# Editing a minibinder against a Campylobacter Panacea domain

The binder covered a largely helical surface of a Panacea domain-containing protein from Campylobacter, where aromatic and aliphatic side chains lay among lysines, arginines and glutamates. It was a 63-residue minibinder with an N-terminal loop and two helices. All structures and binding outcomes here were computed, not measured.

Target sequence: MTKLEKIMNYIIYSFRDEPLKLGKLKLAKILWFSDRAFMYKYSEALTGLEYIKMQYGPLPKKYEKILKELEIKGVIHIYQSNAYGNDDKKQICFHSLIEPNMNDFKAKEIQIIDEVMARLKDERAVDLSKQTHDKLWDSVNIG

Starting binder: NDDFFDENGFPKTKKAAFFAKKEMIKELFFFILEQLEAEGEPSEEELEDFSRRFSRLVKKILQ

Modelled complex:
Amino acid sequence: MTKLEKIMNYIIYSFRDEPLKLGKLKLAKILWFSDRAFMYKYSEALTGLEYIKMQYGPLPKKYEKILKELEIKGVIHIYQSNAYGNDDKKQICFHSLIEPNMNDFKAKEIQIIDEVMARLKDERAVDLSKQTHDKLWDSVNIG
Amino acid sequence: NDDFFDENGFPKTKKAAFFAKKEMIKELFFFILEQLEAEGEPSEEELEDFSRRFSRLVKKILQ
Repeated sequence: MTKLEKIMNYIIYSFRDEPLKLGKLKLAKILWFSDRAFMYKYSEALTGLEYIKMQYGPLPKKYEKILKELEIKGVIHIYQSNAYGNDDKKQICFHSLIEPNMNDFKAKEIQIIDEVMARLKDERAVDLSKQTHDKLWDSVNIG
Repeated sequence: NDDFFDENGFPKTKKAAFFAKKEMIKELFFFILEQLEAEGEPSEEELEDFSRRFSRLVKKILQ
């Protein structure tokens, strides 16, 4: 398994008790977010993913292929479930078939990934009582 | 929402993709800031340094 595949399985395994919280988009967001946060903190990439601009919603070029290969290898099971308690919408879900080996990771990698998963799991709102956050965000130039 | 995002939540249009990217960058900003604050009360200088470093990261993301 590549480093990326090991990280993907770790994330899927971590959501084993709440699989409806981890669809294809959430998994992609956790990967993107972890890599960018790792780049900020350590000035290096966490994974070797090619990051496609989100102009039209593309996943990383190999994301869909990697998910399928993980299932073919018997690492994960990909299935559909009725999200939101109705039959109108199906959600792709993941089940990890192999417990991740924690010796495959550095502590700093797991720390970032765990914090990202915790942040994105329920998409908690920012505490607006900290008005200095708004001023600091306003200083960031987004084109 | 079918006009702007697909069944998995990925954006279908250029406008939706730009909005989604902007929101992801904002969420990343507050994630890192919250970690700094969890490590202790950052000084004004530390917050300004964070803002400068984050702006450099944004330039890399938008390249």

Each candidate was built on the best design so far, called the reference, and compared with it.

## A16D

A16D, in the binder's first helix, improved predicted binding and was carried forward. Neither alanine nor aspartate made steady target contact, but the pose shifted. Binder Phe5 settled against target Leu25, Lys29 and Gly57, while binder Phe10 left Lys24 and Leu25. The benefit was probably indirect, perhaps because aspartate suits the start of a helix.

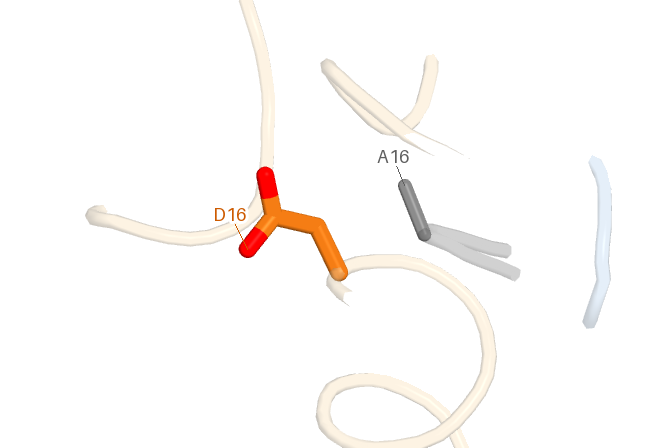
A16D, with no target residue near enough to draw; close-ups show old side chains in gray, new ones in orange and target residues in blue. Dashes in these pictures mark polar contacts in a single prediction; the description keeps to bonds found in a majority of the models.

## K21L

K21L was predicted to bind far worse. The first-helix lysine had rested against target Met54, and with leucine the complex could not be modelled reliably. Although leucine looks a natural partner for methionine, this position may need an unbranched chain with a polar tip.

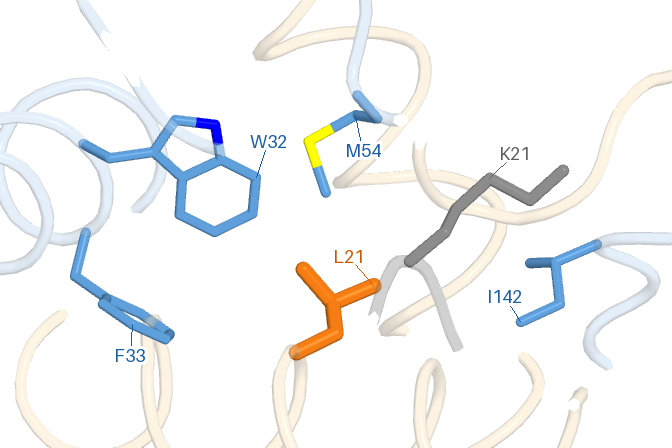
K21L laid onto the earlier pose, with target Trp32, Phe33, Met54 and Ile142.

## A20E

A20E scored below the reference. Neither residue at this first-helix position engaged the target steadily, yet binder Phe5 lost target Lys29, Gly57 and Pro58. The larger, charged side chain may have disturbed the loop's seating.

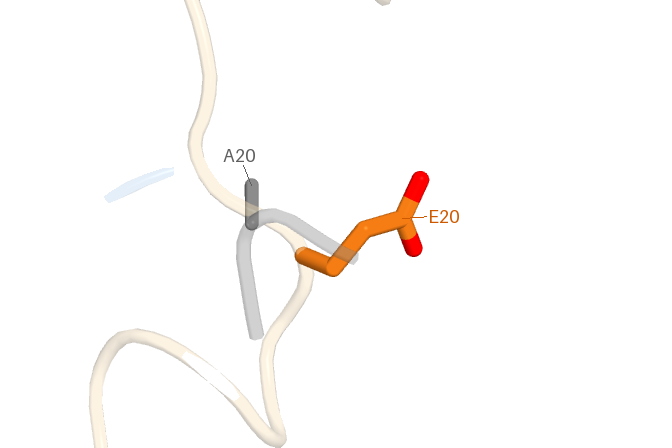
A20E, with no target residue within drawing range.

## F18L

F18L sharply reduced predicted binding. This first-helix position had no lasting target contact before or after. Binder Phe5 lost target Lys29, but other contacts formed, so the interface did not explain the drop. The ring may have supported the binder's own fold.

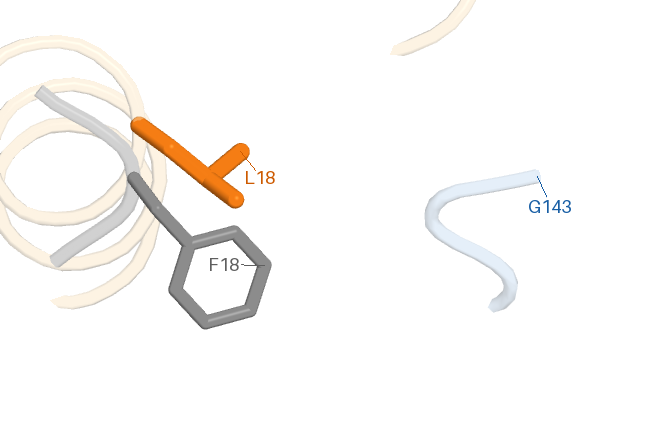
F18L beside target Gly143.

## A17H and K22L

Together, A17H and K22L in the first helix scored far below the reference. Binder His17 kept alanine's contact with target Gln55 and added a hydrogen bond to its backbone, whereas Leu22 only grazed target Ile142, against which the lysine had lain. Binder Ile25 also lost Ile142. The new bond evidently did not compensate, though neither edit could be blamed alone.

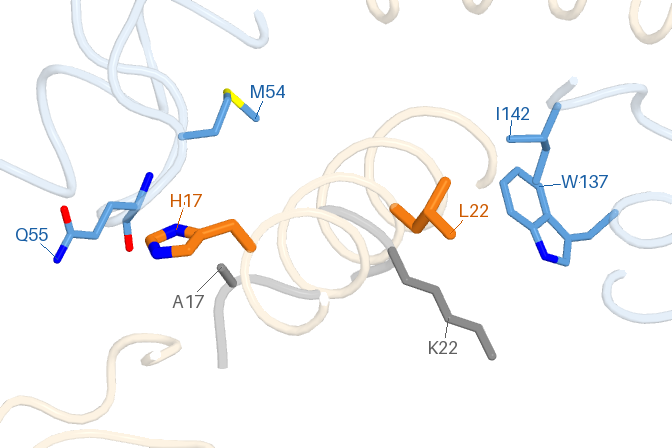
A17H and K22L, with target Met54, Gln55, Trp137 and Ile142.

## T13S and A20E

Combining T13S in the loop with A20E was predicted to diminish binding greatly. Neither position held the target before or after, and binder Phe5 lost the same partners as with A20E alone. The steeper fall suggested an added cost from serine, possibly through a looser loop.

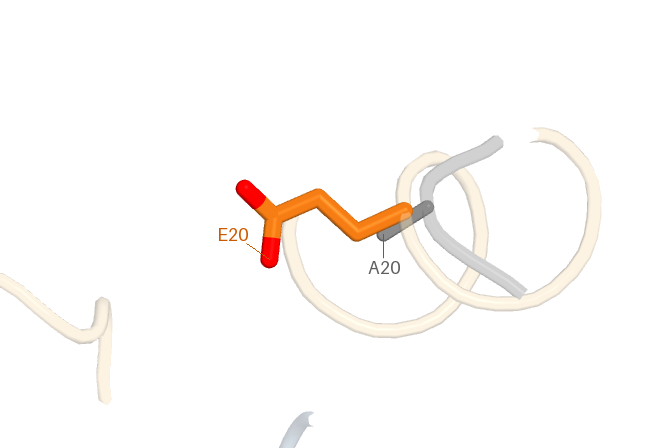
A20E in the double variant, with no target residue close enough to show.

## F10H and K21Q

F10H with K21Q was predicted to bind better, and this candidate became the reference. In the loop, binder His10 only brushed target Tyr56 and Leu59, where phenylalanine had leaned on Leu59. Binder Gln21 preserved the contact with target Met54, consistent with that position preferring an unbranched, polar-tipped chain. Binder Glu7 also gained a backbone-to-backbone hydrogen bond with target Leu25. The two edits' contributions could not be separated.

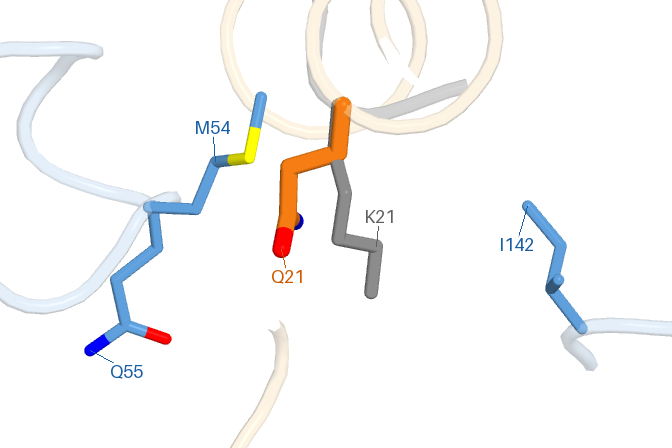
K21Q, with target Met54, Gln55 and Ile142.

## F5Y and E23R

Predicted binding improved with F5Y and E23R, and both were kept. In the loop, binder Tyr5 retained phenylalanine's seat against target Leu25, Lys29, Gly57 and Pro58. First-helix position 23 reversed its charge but still had no steady partner. Binder His10 now hydrogen-bonded to the backbone of target Tyr56 and lay against Leu59, while binder Leu62 reached target Met54. A better-seated loop may explain the gain, whichever edit produced it.

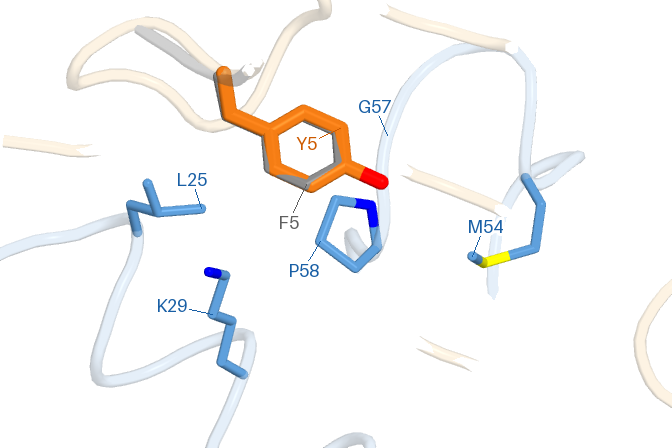
F5Y, with target Leu25, Lys29, Met54, Gly57 and Pro58.

## I32Y

I32Y scored far below the reference. The first-helix isoleucine had fitted against target Ala37 and Tyr40; tyrosine kept both and added contact with Arg36, including a hydrogen bond to its backbone. However, binder Leu28 lost target Ala37, and binder Gln35 lost its hydrogen bond to target Glu115. The ring was probably too bulky, displacing its neighbours.

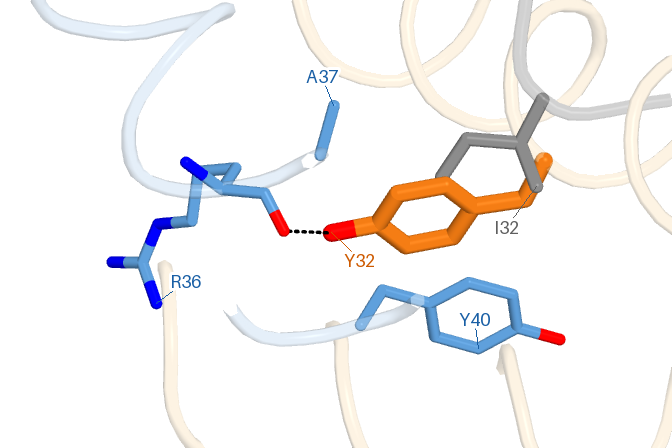
I32Y, with target Arg36, Ala37 and Tyr40.

## E7Q

E7Q left predicted binding essentially unchanged and was not adopted. The loop glutamate had only skimmed target Lys24, Leu25 and Lys90, and glutamine did likewise, also grazing Gln91. Despite the nearby lysines, the negative charge seemed to contribute little.

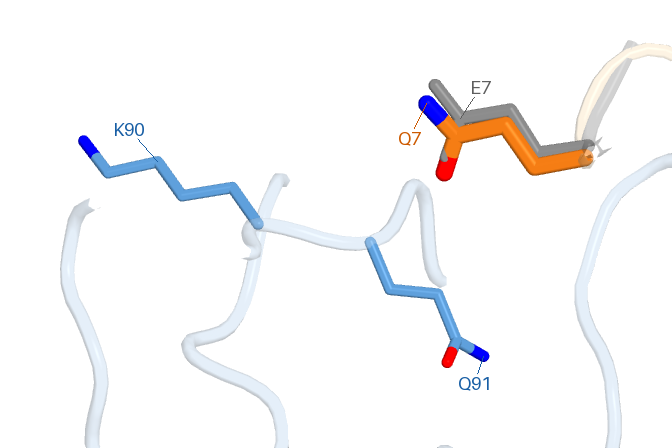
E7Q near target Lys90 and Gln91.

## P11Y and E37N

The candidate carrying P11Y and E37N was predicted to bind much worse. In the loop, binder Pro11 had sat against target Tyr56, whereas tyrosine merely brushed Gln55. In the first helix, the shorter Asn37 lost glutamate's hydrogen bond to target His133. Binder Asp2 and Tyr5 also left target Leu25. Either lost loop rigidity or the missing bond could have been responsible.

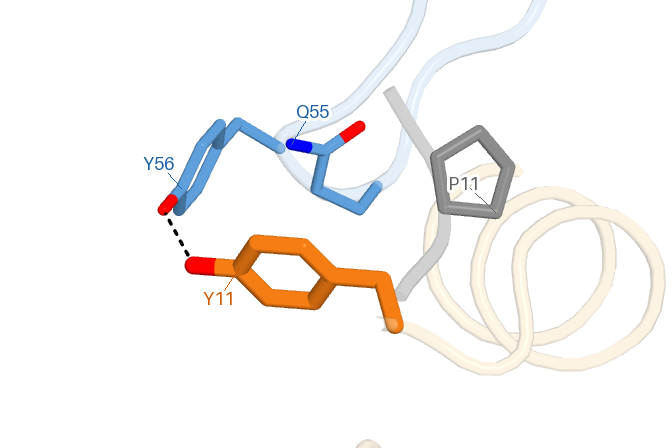
P11Y, with the old binder laid onto the new pose, beside target Gln55 and Tyr56.

## D6F and R53I

D6F with R53I greatly reduced predicted binding. The loop aspartate had hardly reached target Leu25, while phenylalanine engaged Lys24, Leu59 and Tyr63. In the second helix, binder Ile53 stayed against target Tyr40 but could not make arginine's hydrogen bond to its backbone. The pose shifted, costing binder Asp2 and Tyr5 their hold on target Lys29, so the new hydrophobic contacts may have come at the expense of established ones.

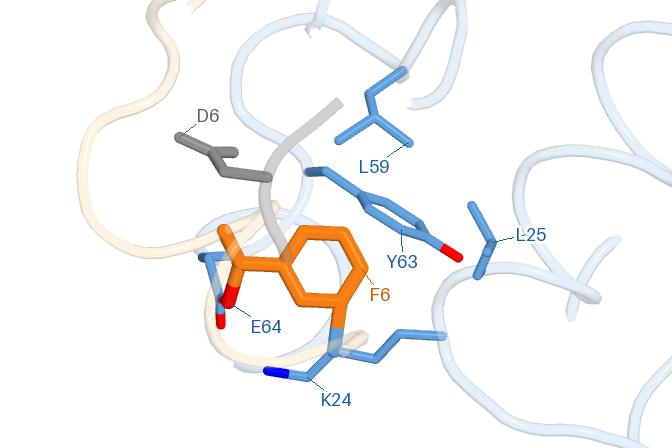
D6F, with the old binder laid onto the new pose, beside target Lys24, Leu25, Leu59, Tyr63 and Glu64.

## F29I

F29I was predicted to diminish binding severely. The first-helix phenylalanine had nestled against target Leu136, Trp137 and Val140, and isoleucine yielded no trustworthy binding arrangement. A smaller, branched side chain presumably could not fill this hydrophobic patch as the ring had.

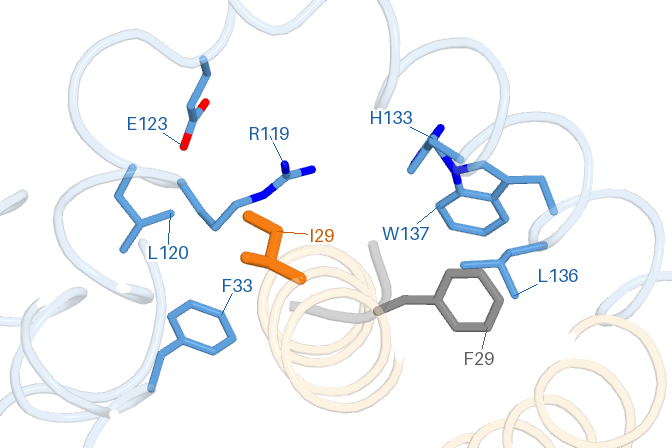
F29I, with target residues including Phe33, His133, Leu136 and Trp137.

## F30L

With F30L, predicted binding was about unchanged, and the reference stood. Leucine kept the first-helix phenylalanine's contact with target His133, and binder Lys26 gained a salt bridge to target Asp134. Unlike its neighbour, this position apparently did not need a ring.

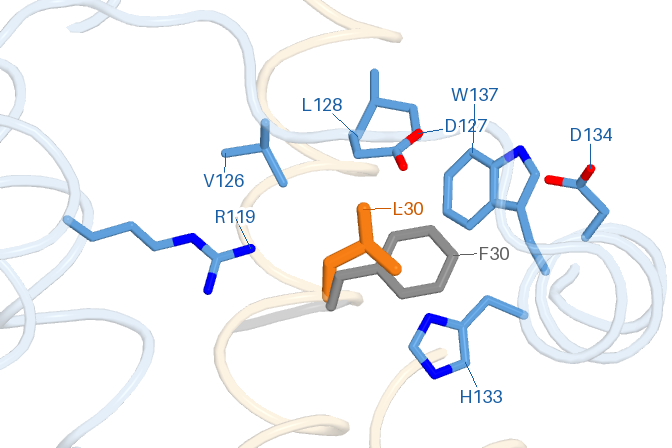
F30L, with target residues including Arg119, His133, Asp134 and Trp137.

## N1M and F54A

N1M together with F54A scored far below the reference. The binder's terminal asparagine had made only glancing contact with target Glu123, while second-helix Phe54 had covered target Val140. The variant's placement was too uncertain to interpret. Removing a large hydrophobic side chain seemed the likelier cause, though it was not tested alone.

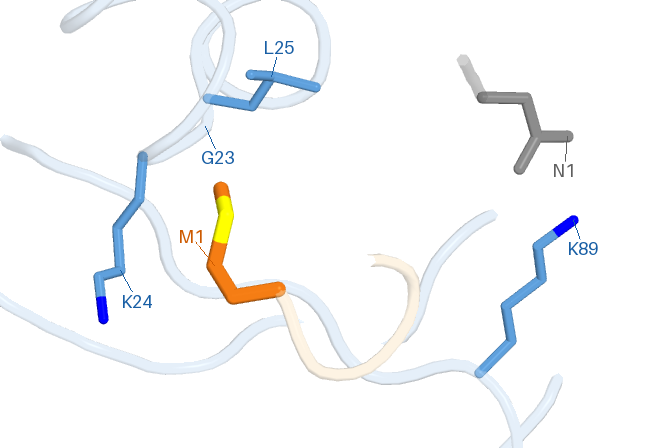
N1M laid onto the earlier pose, with target Gly23, Lys24, Leu25 and Lys89.

## L47S and L57M

Predicted binding fell steeply with L47S and L57M, both in the second helix. Binder Ser47 still met target Leu136, but offered less nonpolar surface than leucine. At binder position 57, methionine traded leucine's contact with target Arg36 for Tyr40. The binder's loop also lost hydrogen bonds to target Lys24 and Tyr56, hinting that one or both edits had effects across the interface.

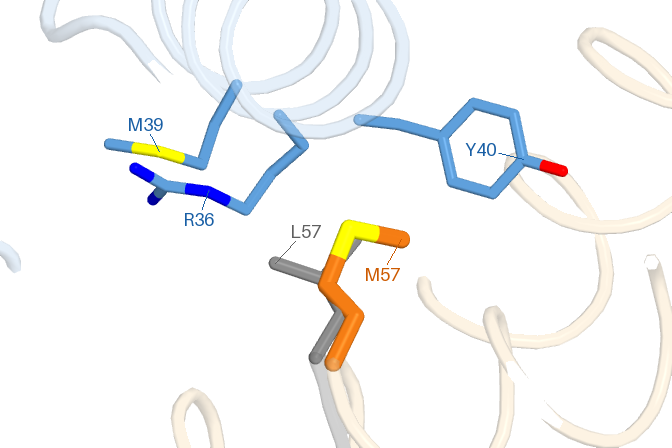
L57M, with target Arg36, Met39 and Tyr40.

## N8D and L28V

N8D and L28V were jointly predicted to bind far worse. In the loop, binder Asp8 turned asparagine's hydrogen bond with target Lys24 into a salt bridge, but brought a like charge near target Glu64. In the first helix, the shorter Val28 kept target Trp32, Phe33 and Ala37 but lost Arg36. Repulsion, poorer filling or both may have outweighed the salt bridge.

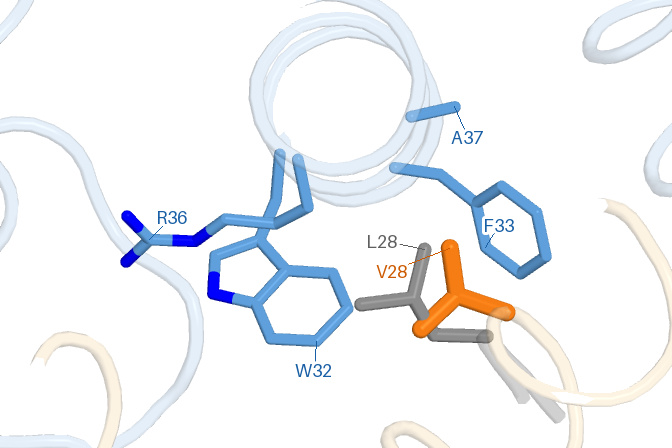
L28V, with target Trp32, Phe33, Arg36 and Ala37.

## The final design

The best design carried F5Y, F10H, A16D, K21Q and E23R. It was predicted to bind far better than the starting binder, with a confidently modelled interface.

Final binder: NDDFYDENGHPKTKKDAFFAQKRMIKELFFFILEQLEAEGEPSEEELEDFSRRFSRLVKKILQ

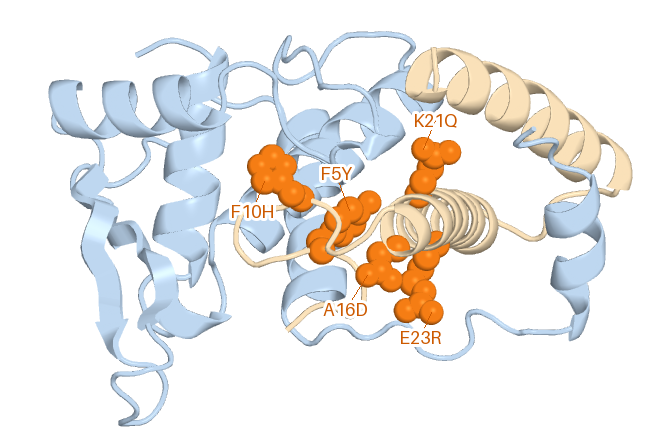
The final complex, with the target pale blue, the binder pale orange and side chains that differ from the start as orange spheres.

## What this target wants

The predictions favored a closely fitted hydrophobic centre. Binder position 29 called for an aromatic ring against target Leu136, Trp137 and Val140, and position 32 for a compact aliphatic group against Ala37 and Tyr40. Phenylalanine or leucine served at position 30. Paired edits suggested, less firmly, keeping binder Leu28 against target Trp32, Phe33 and Arg36, along with binder Leu47, Phe54 and Leu57.

The favored binder loop placed an aromatic residue at position 5 against target Leu25, Lys29, Gly57 and Pro58, with binder Asn8, His10 and Pro11 holding target Lys24 and Tyr56. At the margins, the best design had binder Gln21 beside target Met54, and hydrogen bonds from binder Gln35, Glu37 and Arg53 to target Glu115, His133 and Tyr40, respectively.

Binder positions without steady contacts mattered too: the predictions preferred Asp16, Phe18 and Ala20. They argued against leucine at 21, a bulky ring at 32, a smaller branched residue at 29, and new contacts that displaced existing ones.